Engineer: A phenylalanine sits among lysines in a loop of our target, the RNA 2',3'-cyclic phosphodiesterase from Methanolobus chelungpuianus.

The target sequence is: MVRTFIAVDLPEELRSRIAQIQSRFDDFKFKLVDPSLVHITMKFLGEVPEEQIGDIAKVMDGISYAPFEVSLRGVGAFPKPKFAKVVWIGCEGNFDGLHRLVEESLSPFGFRKDAHDFNAHATLARVKYLPKKNKEKFLQLIEELKDIEIGTMQADSIRLKRSTLTPEGPLYDTLHEVRLK

The starting minibinder, our first parent, is: MSEEDREELEELAEEFGKGGELVERFSRELKEAGIPNAVVMEDPEDSDLLTVYVPGYDAFSVSEEDFEKFLEILKEAKDDPEKAVELYDKLFR

Computed backbone of the complex, before any changes:
């Protein structure tokens, strides 16, 4: 079994800007995502049999979708800032069509469907502990950053990625890549 | 966690699959373990995980497989949120 997901990766030149934004959260006991691992998830597949990876890659090869510009803007939290579990940056671009094609193309494999509308985002941090005494400060920071301009990038490929947990955190490997055309 | 906060979390939990069999089971087991005001929902990023909001604590992500160990962590922490986070990090790294 291989823990896998499909994602658009962020380019290397955005890493220092991502780290700069993440540093605003240094006073909180959050687990910050390594800037090199920050990505935009299209679909989480979960635990997948190793023998099925090749079939998934072949299906991905059939996805045809034009590359598009992504605007990285705003910091928010899931499910809401008041009950934050995940701190994210917003990603604006032609993601809805791409997400639909990924869902449709992979439907024969029977992966779980998300119950919610797709929300393109890149995770910056996971909230492990946010005590009441720090919550007001956190909410003020989210309000300050909710419309911050972060940068732009091209979404020009999607990648099938493996997630491996280590004592130092997750490691990601690219199992397959499809260029958008 | 105020009563109003818990009610708002319950509304969010319905959006994230509160009616699911696992969510209902975990909610019941938390109540039986003496944590009746916890709110359980599907994890917003990983559908194989559940997110558990515990009063006075943070939110935790836990799988069905690890749920019994998670309950033991909450009991050991005895309302000490920093100890709960420490124990959680050791077990679920």
């Amino acid at each position: 079994m291989v823990r896998t997901f499909i994602a658009v990766d962020l380019p290397e030149e955005l890493r220092s800007r991502i780290a700069q934004i993440q540093s605003r959260f240094d006073d909180f006991k959050f687990k910050l995502v390594d800037p090199s691992l920050v990505h935009i998830t299209m679909k989480f597949l979960g635990e997948v049999p190793e023998e099925q990876i090749g079939d998934i890659a072949k299906v991905m090869d059939g996805i045809s979708y034009a590359p598009f510009e992504v605007s990285l803007r705003g910091v928010g939290a899931f499910p809401k800032p008041k009950f934050a579990k995940v701190v994210w940056i917003g990603c604006e671009g032609n993601f809805d069509g791409l997400h639909r094609l990924v869902e449709e193309s992979l439907s024969p494999f029977g992966f779980r469907k998300d119950a919610h509308d797709f929300n393109a985002h890149a995770t910056l941090a996971r909230v492990k502990y946010l005590p009441k005494k720090n919550k007001e400060k956190f909410l003020q920071l989210i309000e300050e950053l909710k419309d911050i301009e972060i940068g732009t990038m091209q979404a020009d490929s999607i990648r099938l990625k493996r997630s491996t947990l280590t004592p130092e955190g997750p490691l990601y490997d690219t199992l397959h890549e499809v260029r958008l055309k | 966690m105020s009563e109003e906060d818990r009610e708002e979390l319950e509304e969010l939990a319905e959006e994230f699959g509160k009616g699911g069999e696992l969510v209902e089971r975990f909610s019941r087991e938390l109540k039986e373990a003496g944590i009746p005001n916890a709110v359980v929902m599907e994890d917003p990023e990983d559908s194989d995980l559940l997110t558990v909001y515990v009063p006075g604590y943070d939110a935790f992500s836990v799988s069905e497989e690890d749920f019994e160990k998670f309950l033991e962590i909450l009991k050991e922490a005895k309302d000490d949120p920093e100890k709960a986070v420490e124990l959680y990090d050791k077990l679920f790294r």

Analyst: That is the target's F83. All the structures and outcomes we discuss come from prediction, and none from experiment.

Engineer: The first design has D5->S and E8->D, in the binder's first helix. What happens?

Analyst: The parent has no reliable placement, so neither residue has known partners. The design ranks lower and is just as unsettled, leaving no contacts to explain why.

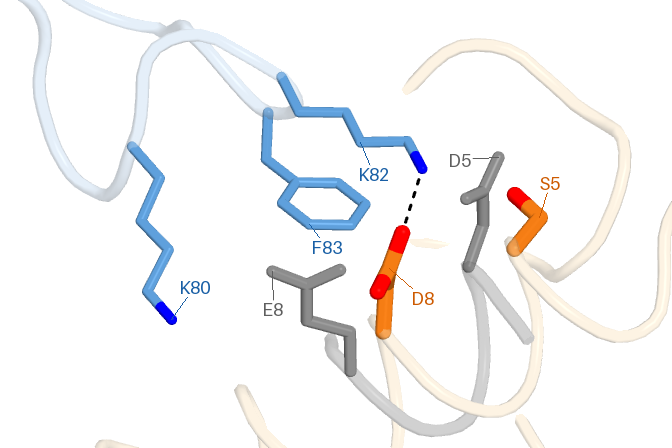
D5->S and E8->D near target K80, K82 and F83, with old side chains gray, new ones orange and target residues blue. Dashes in these pictures mark polar contacts in a single prediction; the description keeps to bonds found in a majority of the models.

Engineer: What about K78->R, in a binder loop?

Analyst: The lysine has no dependable contacts either. Swapping one positive side chain for another is predicted to be harmless, but the placement stays uncertain and we keep the parent.

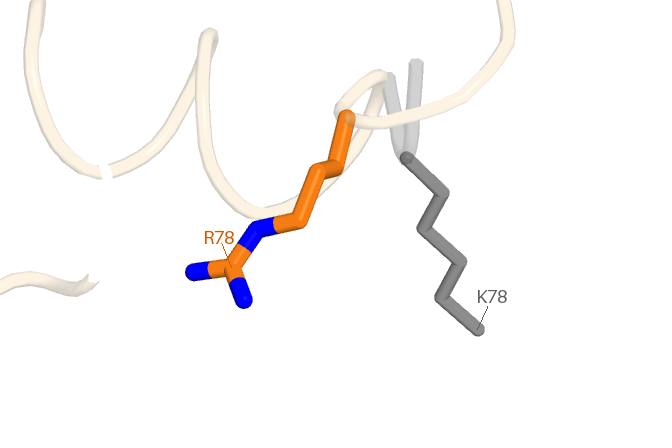
K78->R, with the old binder overlaid on the new pose and no target residue near enough to draw.

Engineer: And D46->G in a loop, with F60->Y in the third strand?

Analyst: Neither starts with a known partner. This is a better predicted binder and becomes the parent. A pose emerges, with G46 grazing target F44 and D114, and Y60 grazing target K85. Removing an acid near D114 may ease repulsion, but neither mutation can be credited separately.

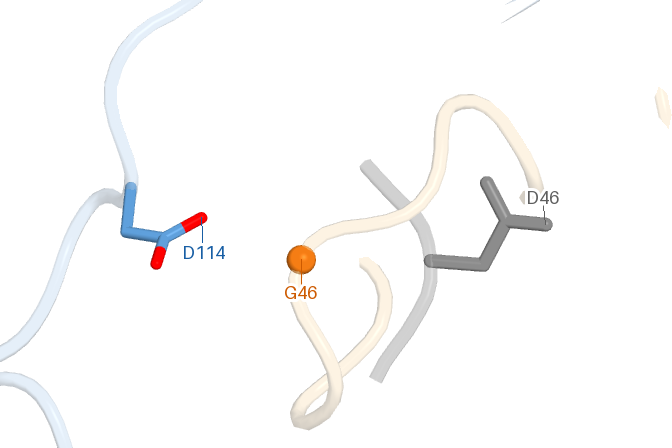
D46->G near target D114, with the old binder overlaid on the new pose.

Engineer: How does L9->Y fare in the first helix?

Analyst: The leucine rests against target F83. Tyrosine is disfavored by the calculation, and the pose becomes uncertain again. Its larger ring may not fit beside F83.

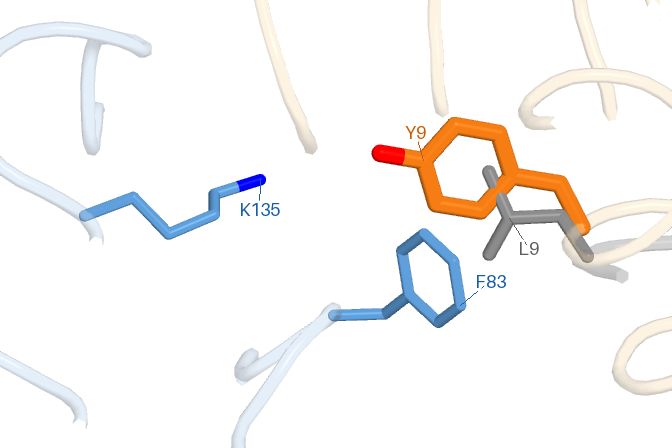
L9->Y with target F83 and K135.

Engineer: Suppose we combine E42->Y in the first strand with E45->K in the following loop.

Analyst: E42 forms a salt bridge with target R112. E45 forms one with target R126, hydrogen-bonds to H121 and T123, and touches V86. The pair is expected to reduce affinity sharply, and no reliable pose survives. Removing both acids and adding a positive charge probably suits these arginines poorly.

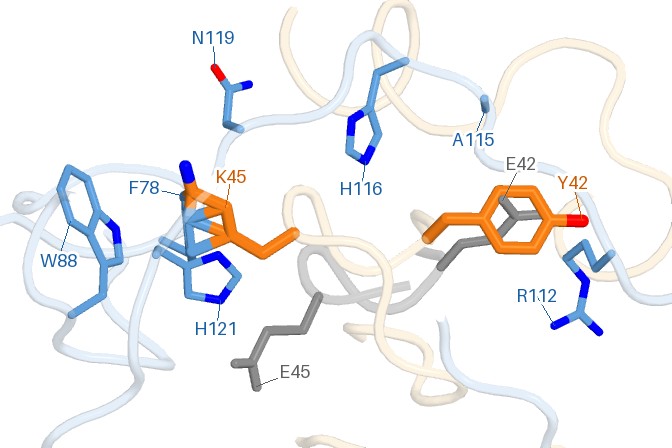
E42->Y and E45->K, with target residues including R112, H116 and H121.

Engineer: What does T51->H do in the second strand?

Analyst: The threonine only brushes target K85. Histidine is strongly favored by the calculation and is carried forward. It lies against target F78 and K85, plausibly filling space that threonine cannot. The pose also shifts: binder F16 meets F78, and binder E21 and L22 engage target R112. Binder E42 gives up R112, while E45 loses target V86 and its hydrogen bond to H121.

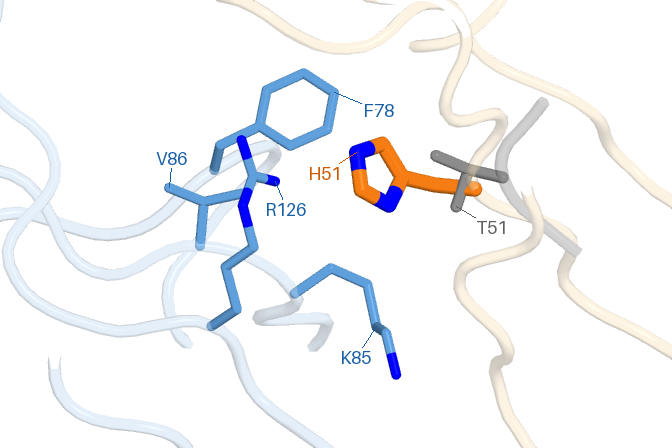
T51->H with target F78, K85, V86 and R126.

Engineer: On that parent, what about E45->H with Y53->M?

Analyst: E45 now hydrogen-bonds to target T41 and T123 and still pairs with R126. Y53, in the second strand, contacts target P79 and F83 and hydrogen-bonds to the F83 backbone. The design ranks far lower. H45 trades its polar bonds for contact with target F78, V86, W88 and H121, and M53 keeps only P79. Binder E8 and L12 also leave F83, so a weakened hold on that loop may be responsible.

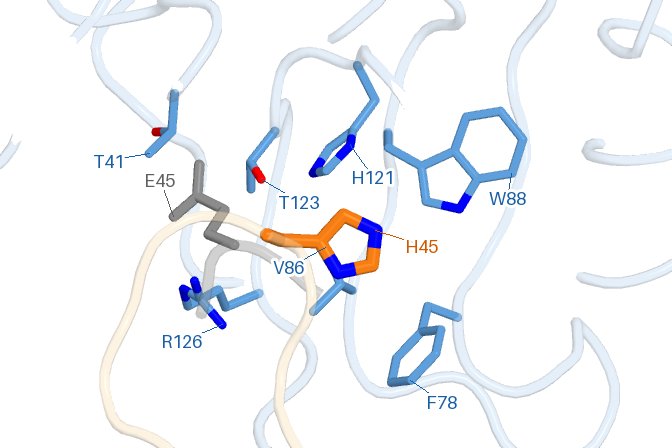
E45->H, with target residues including T41, W88, H121 and R126.

Engineer: And D5->E alone?

Analyst: The aspartate pairs with target K82 and touches F83. The design ranks about level, so the parent stays. Glutamate keeps F83 but loses the salt bridge, and binder Y88 leaves target K128. That particular bridge seems dispensable.

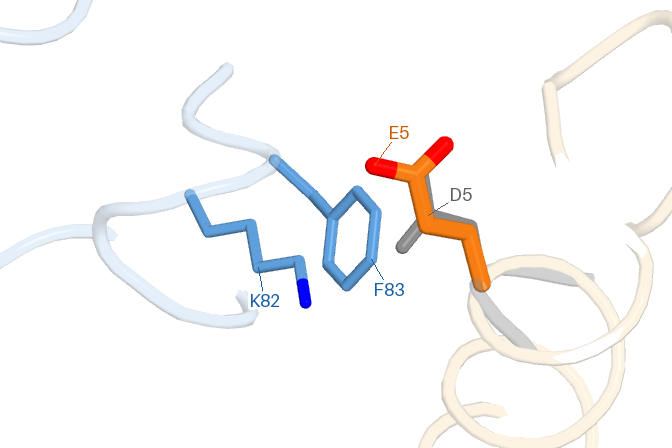
D5->E with target K82 and F83.

Engineer: How about E42->Y with F92->H, in the binder's tail?

Analyst: E42 lies along target D114, A115 and H116, hydrogen-bonding to the A115 and H116 backbone and to H116 itself, despite the like charge of D114. F92 rests on target K31 and K128. This is a much poorer predicted binder. Y42 contacts R112 instead, H92 merely skims K128, and binder E8 and L12 lose F83. The missing hydrogen bonds, the weaker tail contact or both could explain it.

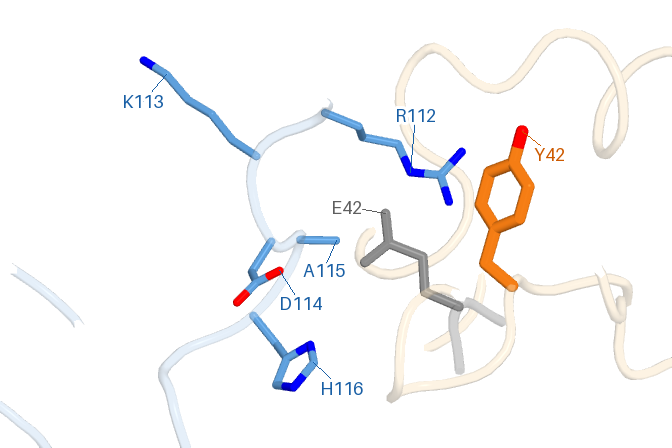
E42->Y with the target stretch from R112 to H116.

Engineer: What if a binder loop gains a hydroxyl through F16->Y?

Analyst: F16 sits against target F78 and H116. The mutation is predicted to be harmful. Tyrosine keeps both partners, and although binder Y88 loses target K128, the local contacts offer no clear explanation.

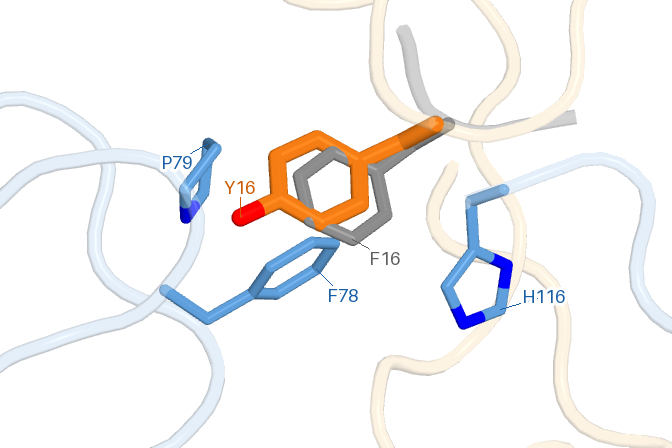
F16->Y with target F78, P79 and H116.

Engineer: And K18->L, nearby?

Analyst: The lysine hardly reaches target A115. The design ranks much lower. Leucine finds target F78, while binder E21 and L22 lose R112. The new hydrophobic contact may pull this segment out of position.

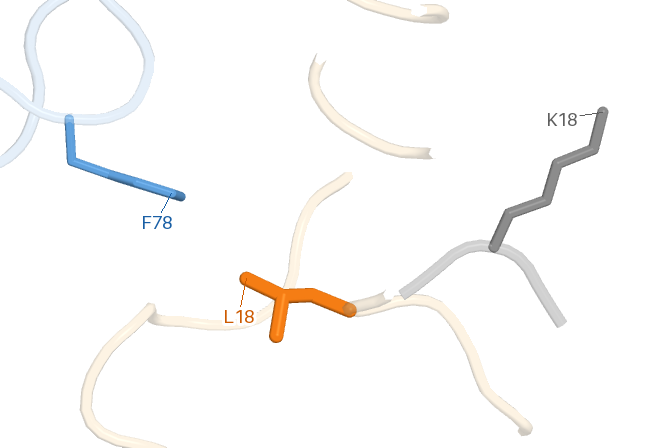
K18->L near target F78, with the old binder overlaid on the new pose.

Engineer: What comes of E21->A, in the second helix, with Y60->I?

Analyst: E21 pairs with target R112, and Y60 lightly touches K85. Together the mutations are expected to reduce affinity. A21 has no lasting partner, while I60 still grazes K85. Binder E64 also loses its bridge to R112, and the fourth helix loses contacts with target K128 and Y129. Leaving R112 without these acids is a plausible cost, though not an isolated one.

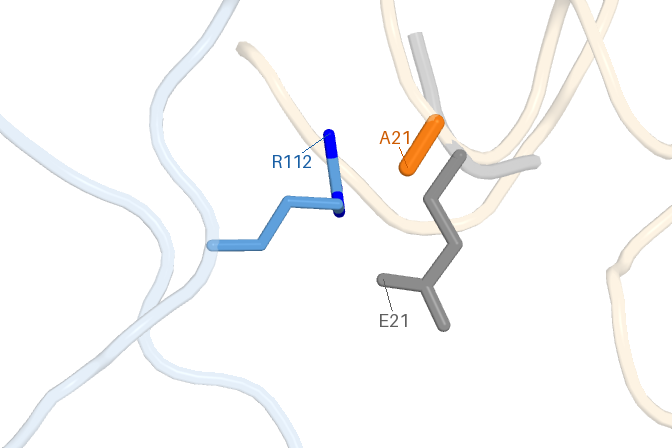
E21->A with target R112.

Engineer: And E8->M with E21->Q?

Analyst: E8 forms salt bridges with target K80 and K82 and touches F83, while E21 has R112. The calculation strongly disfavors this design. M8 keeps only F83, Q21 just brushes R112, and binder L12 leaves F83. Neutral side chains cannot form salt bridges, which probably weakens both patches.

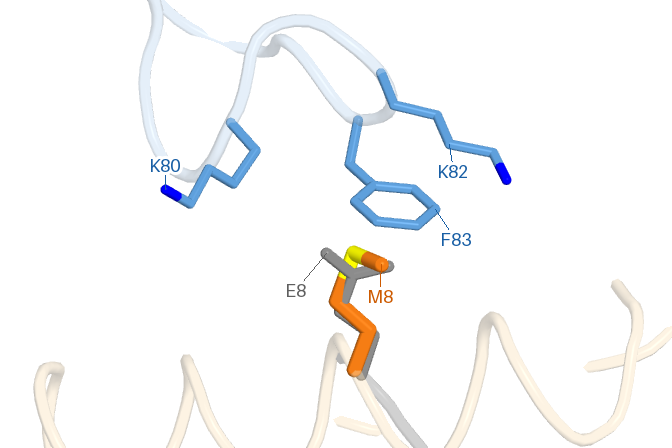
E8->M with target K80, K82 and F83.

Engineer: What about L9->Y with H51->L?

Analyst: L9 contacts target F83, and H51 contacts F78 and K85. The combination is predicted to be very harmful, and the binder has no dependable placement. L9->Y unsettles an earlier parent by itself, so we cannot tell how much L51 adds.

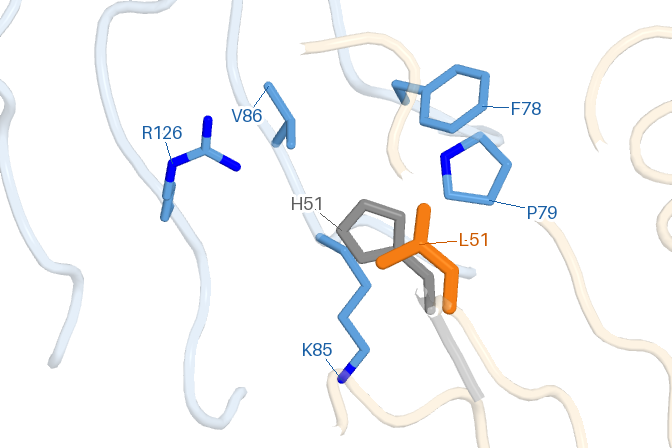
H51->L, with target residues including F78, K85 and R126.

Engineer: How does D5->Q compare with the parent?

Analyst: It replaces the acid that meets target K82 and F83, and gives a poorer predicted binder. Q5 holds no steady contact, and binder E8 loses its bridge to target K80. Since the similarly sized glutamate is tolerated, negative charge near these lysines seems useful even without a direct bridge.

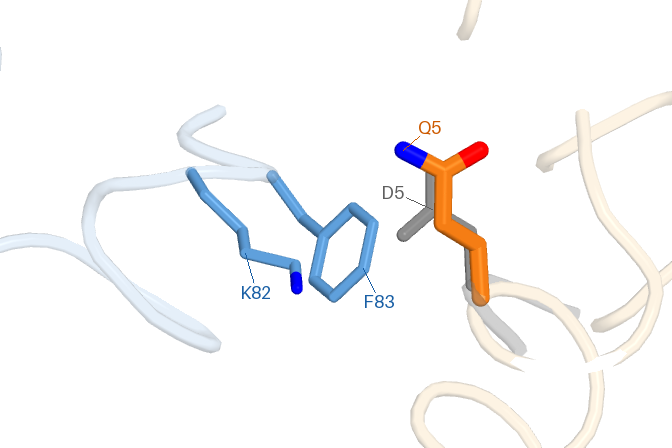
D5->Q with target K82 and F83.

Engineer: And E45->D with H51->L?

Analyst: E45 engages target T41, T123 and R126, and H51 lies on F78 and K85. Expected affinity falls steeply. Yet D45 keeps T123 and R126, exchanging T41 for H121, and L51 keeps both partners. Farther away, binder E21 and L22 lose target R112. The pose may depend on the precise shape of either mutated side chain.

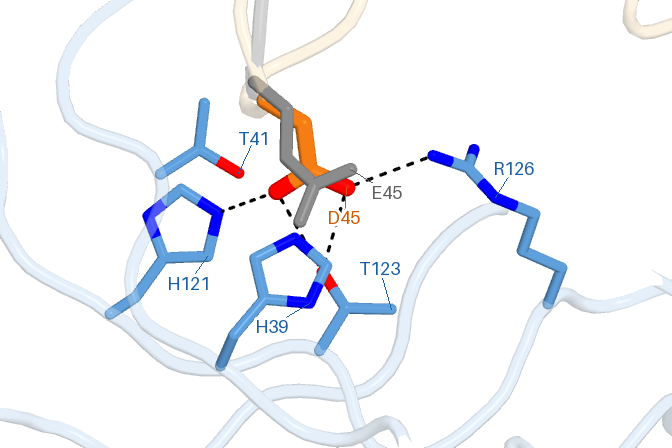
E45->D with target H39, T41, H121, T123 and R126.

Engineer: What does E45->M do alone?

Analyst: It removes the glutamate's bonds to target T41, T123 and R126. This is predicted to be harmless, though it does not displace the parent. Methionine nestles against target V86, W88, H121, A122 and T123, and binder G17 gains a backbone hydrogen bond with target A115. These contacts apparently offset the lost polar ones, so the acid is not essential.

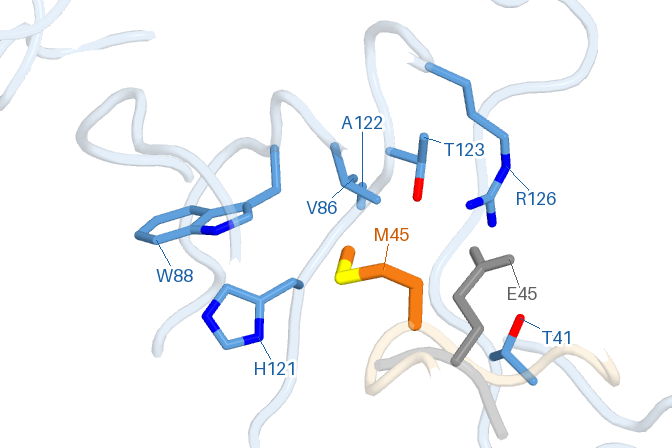
E45->M, with target residues including V86, W88, H121 and T123.

Engineer: Which design is best overall?

Analyst: The one carrying D46->G, F60->Y and T51->H. It ranks far above the start, with a confidently predicted interface.

Its sequence is: MSEEDREELEELAEEFGKGGELVERFSRELKEAGIPNAVVMEDPEGSDLLHVYVPGYDAYSVSEEDFEKFLEILKEAKDDPEKAVELYDKLFR

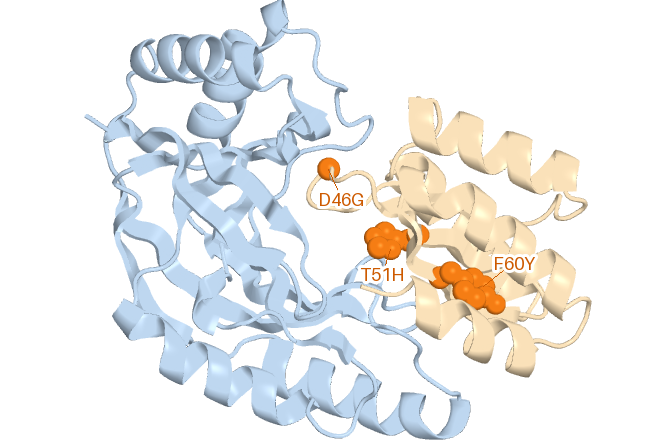
The final complex, with the target pale blue, the binder pale orange and side chains changed from the start as orange spheres.

Engineer: So what does this target want from a binder?

Analyst: The predictions favor covering target F78, P79 and F83 with hydrophobic and ring side chains, here binder L9, L12, F16, H51 and Y53. Histidine at 51 is the clearest single gain. Around that patch they favor acids: binder D5 and E8 by target K80 and K82, and E21 and E64 by R112. Binder E42 adds hydrogen bonds at target A115 and H116, and F92 covers K31 and K128. Position 45 accepts glutamate for polar bonds or methionine for packing, and G46 with Y60 helps as a pair.

The predictions argue against tyrosine at binder positions 9 or 16, leucine at 18 and glutamine at 5. Designs that remove the acid at 8, 21 or 42, or replace H51 or Y53, also rank lower, though each of those carries a second mutation that may share the blame.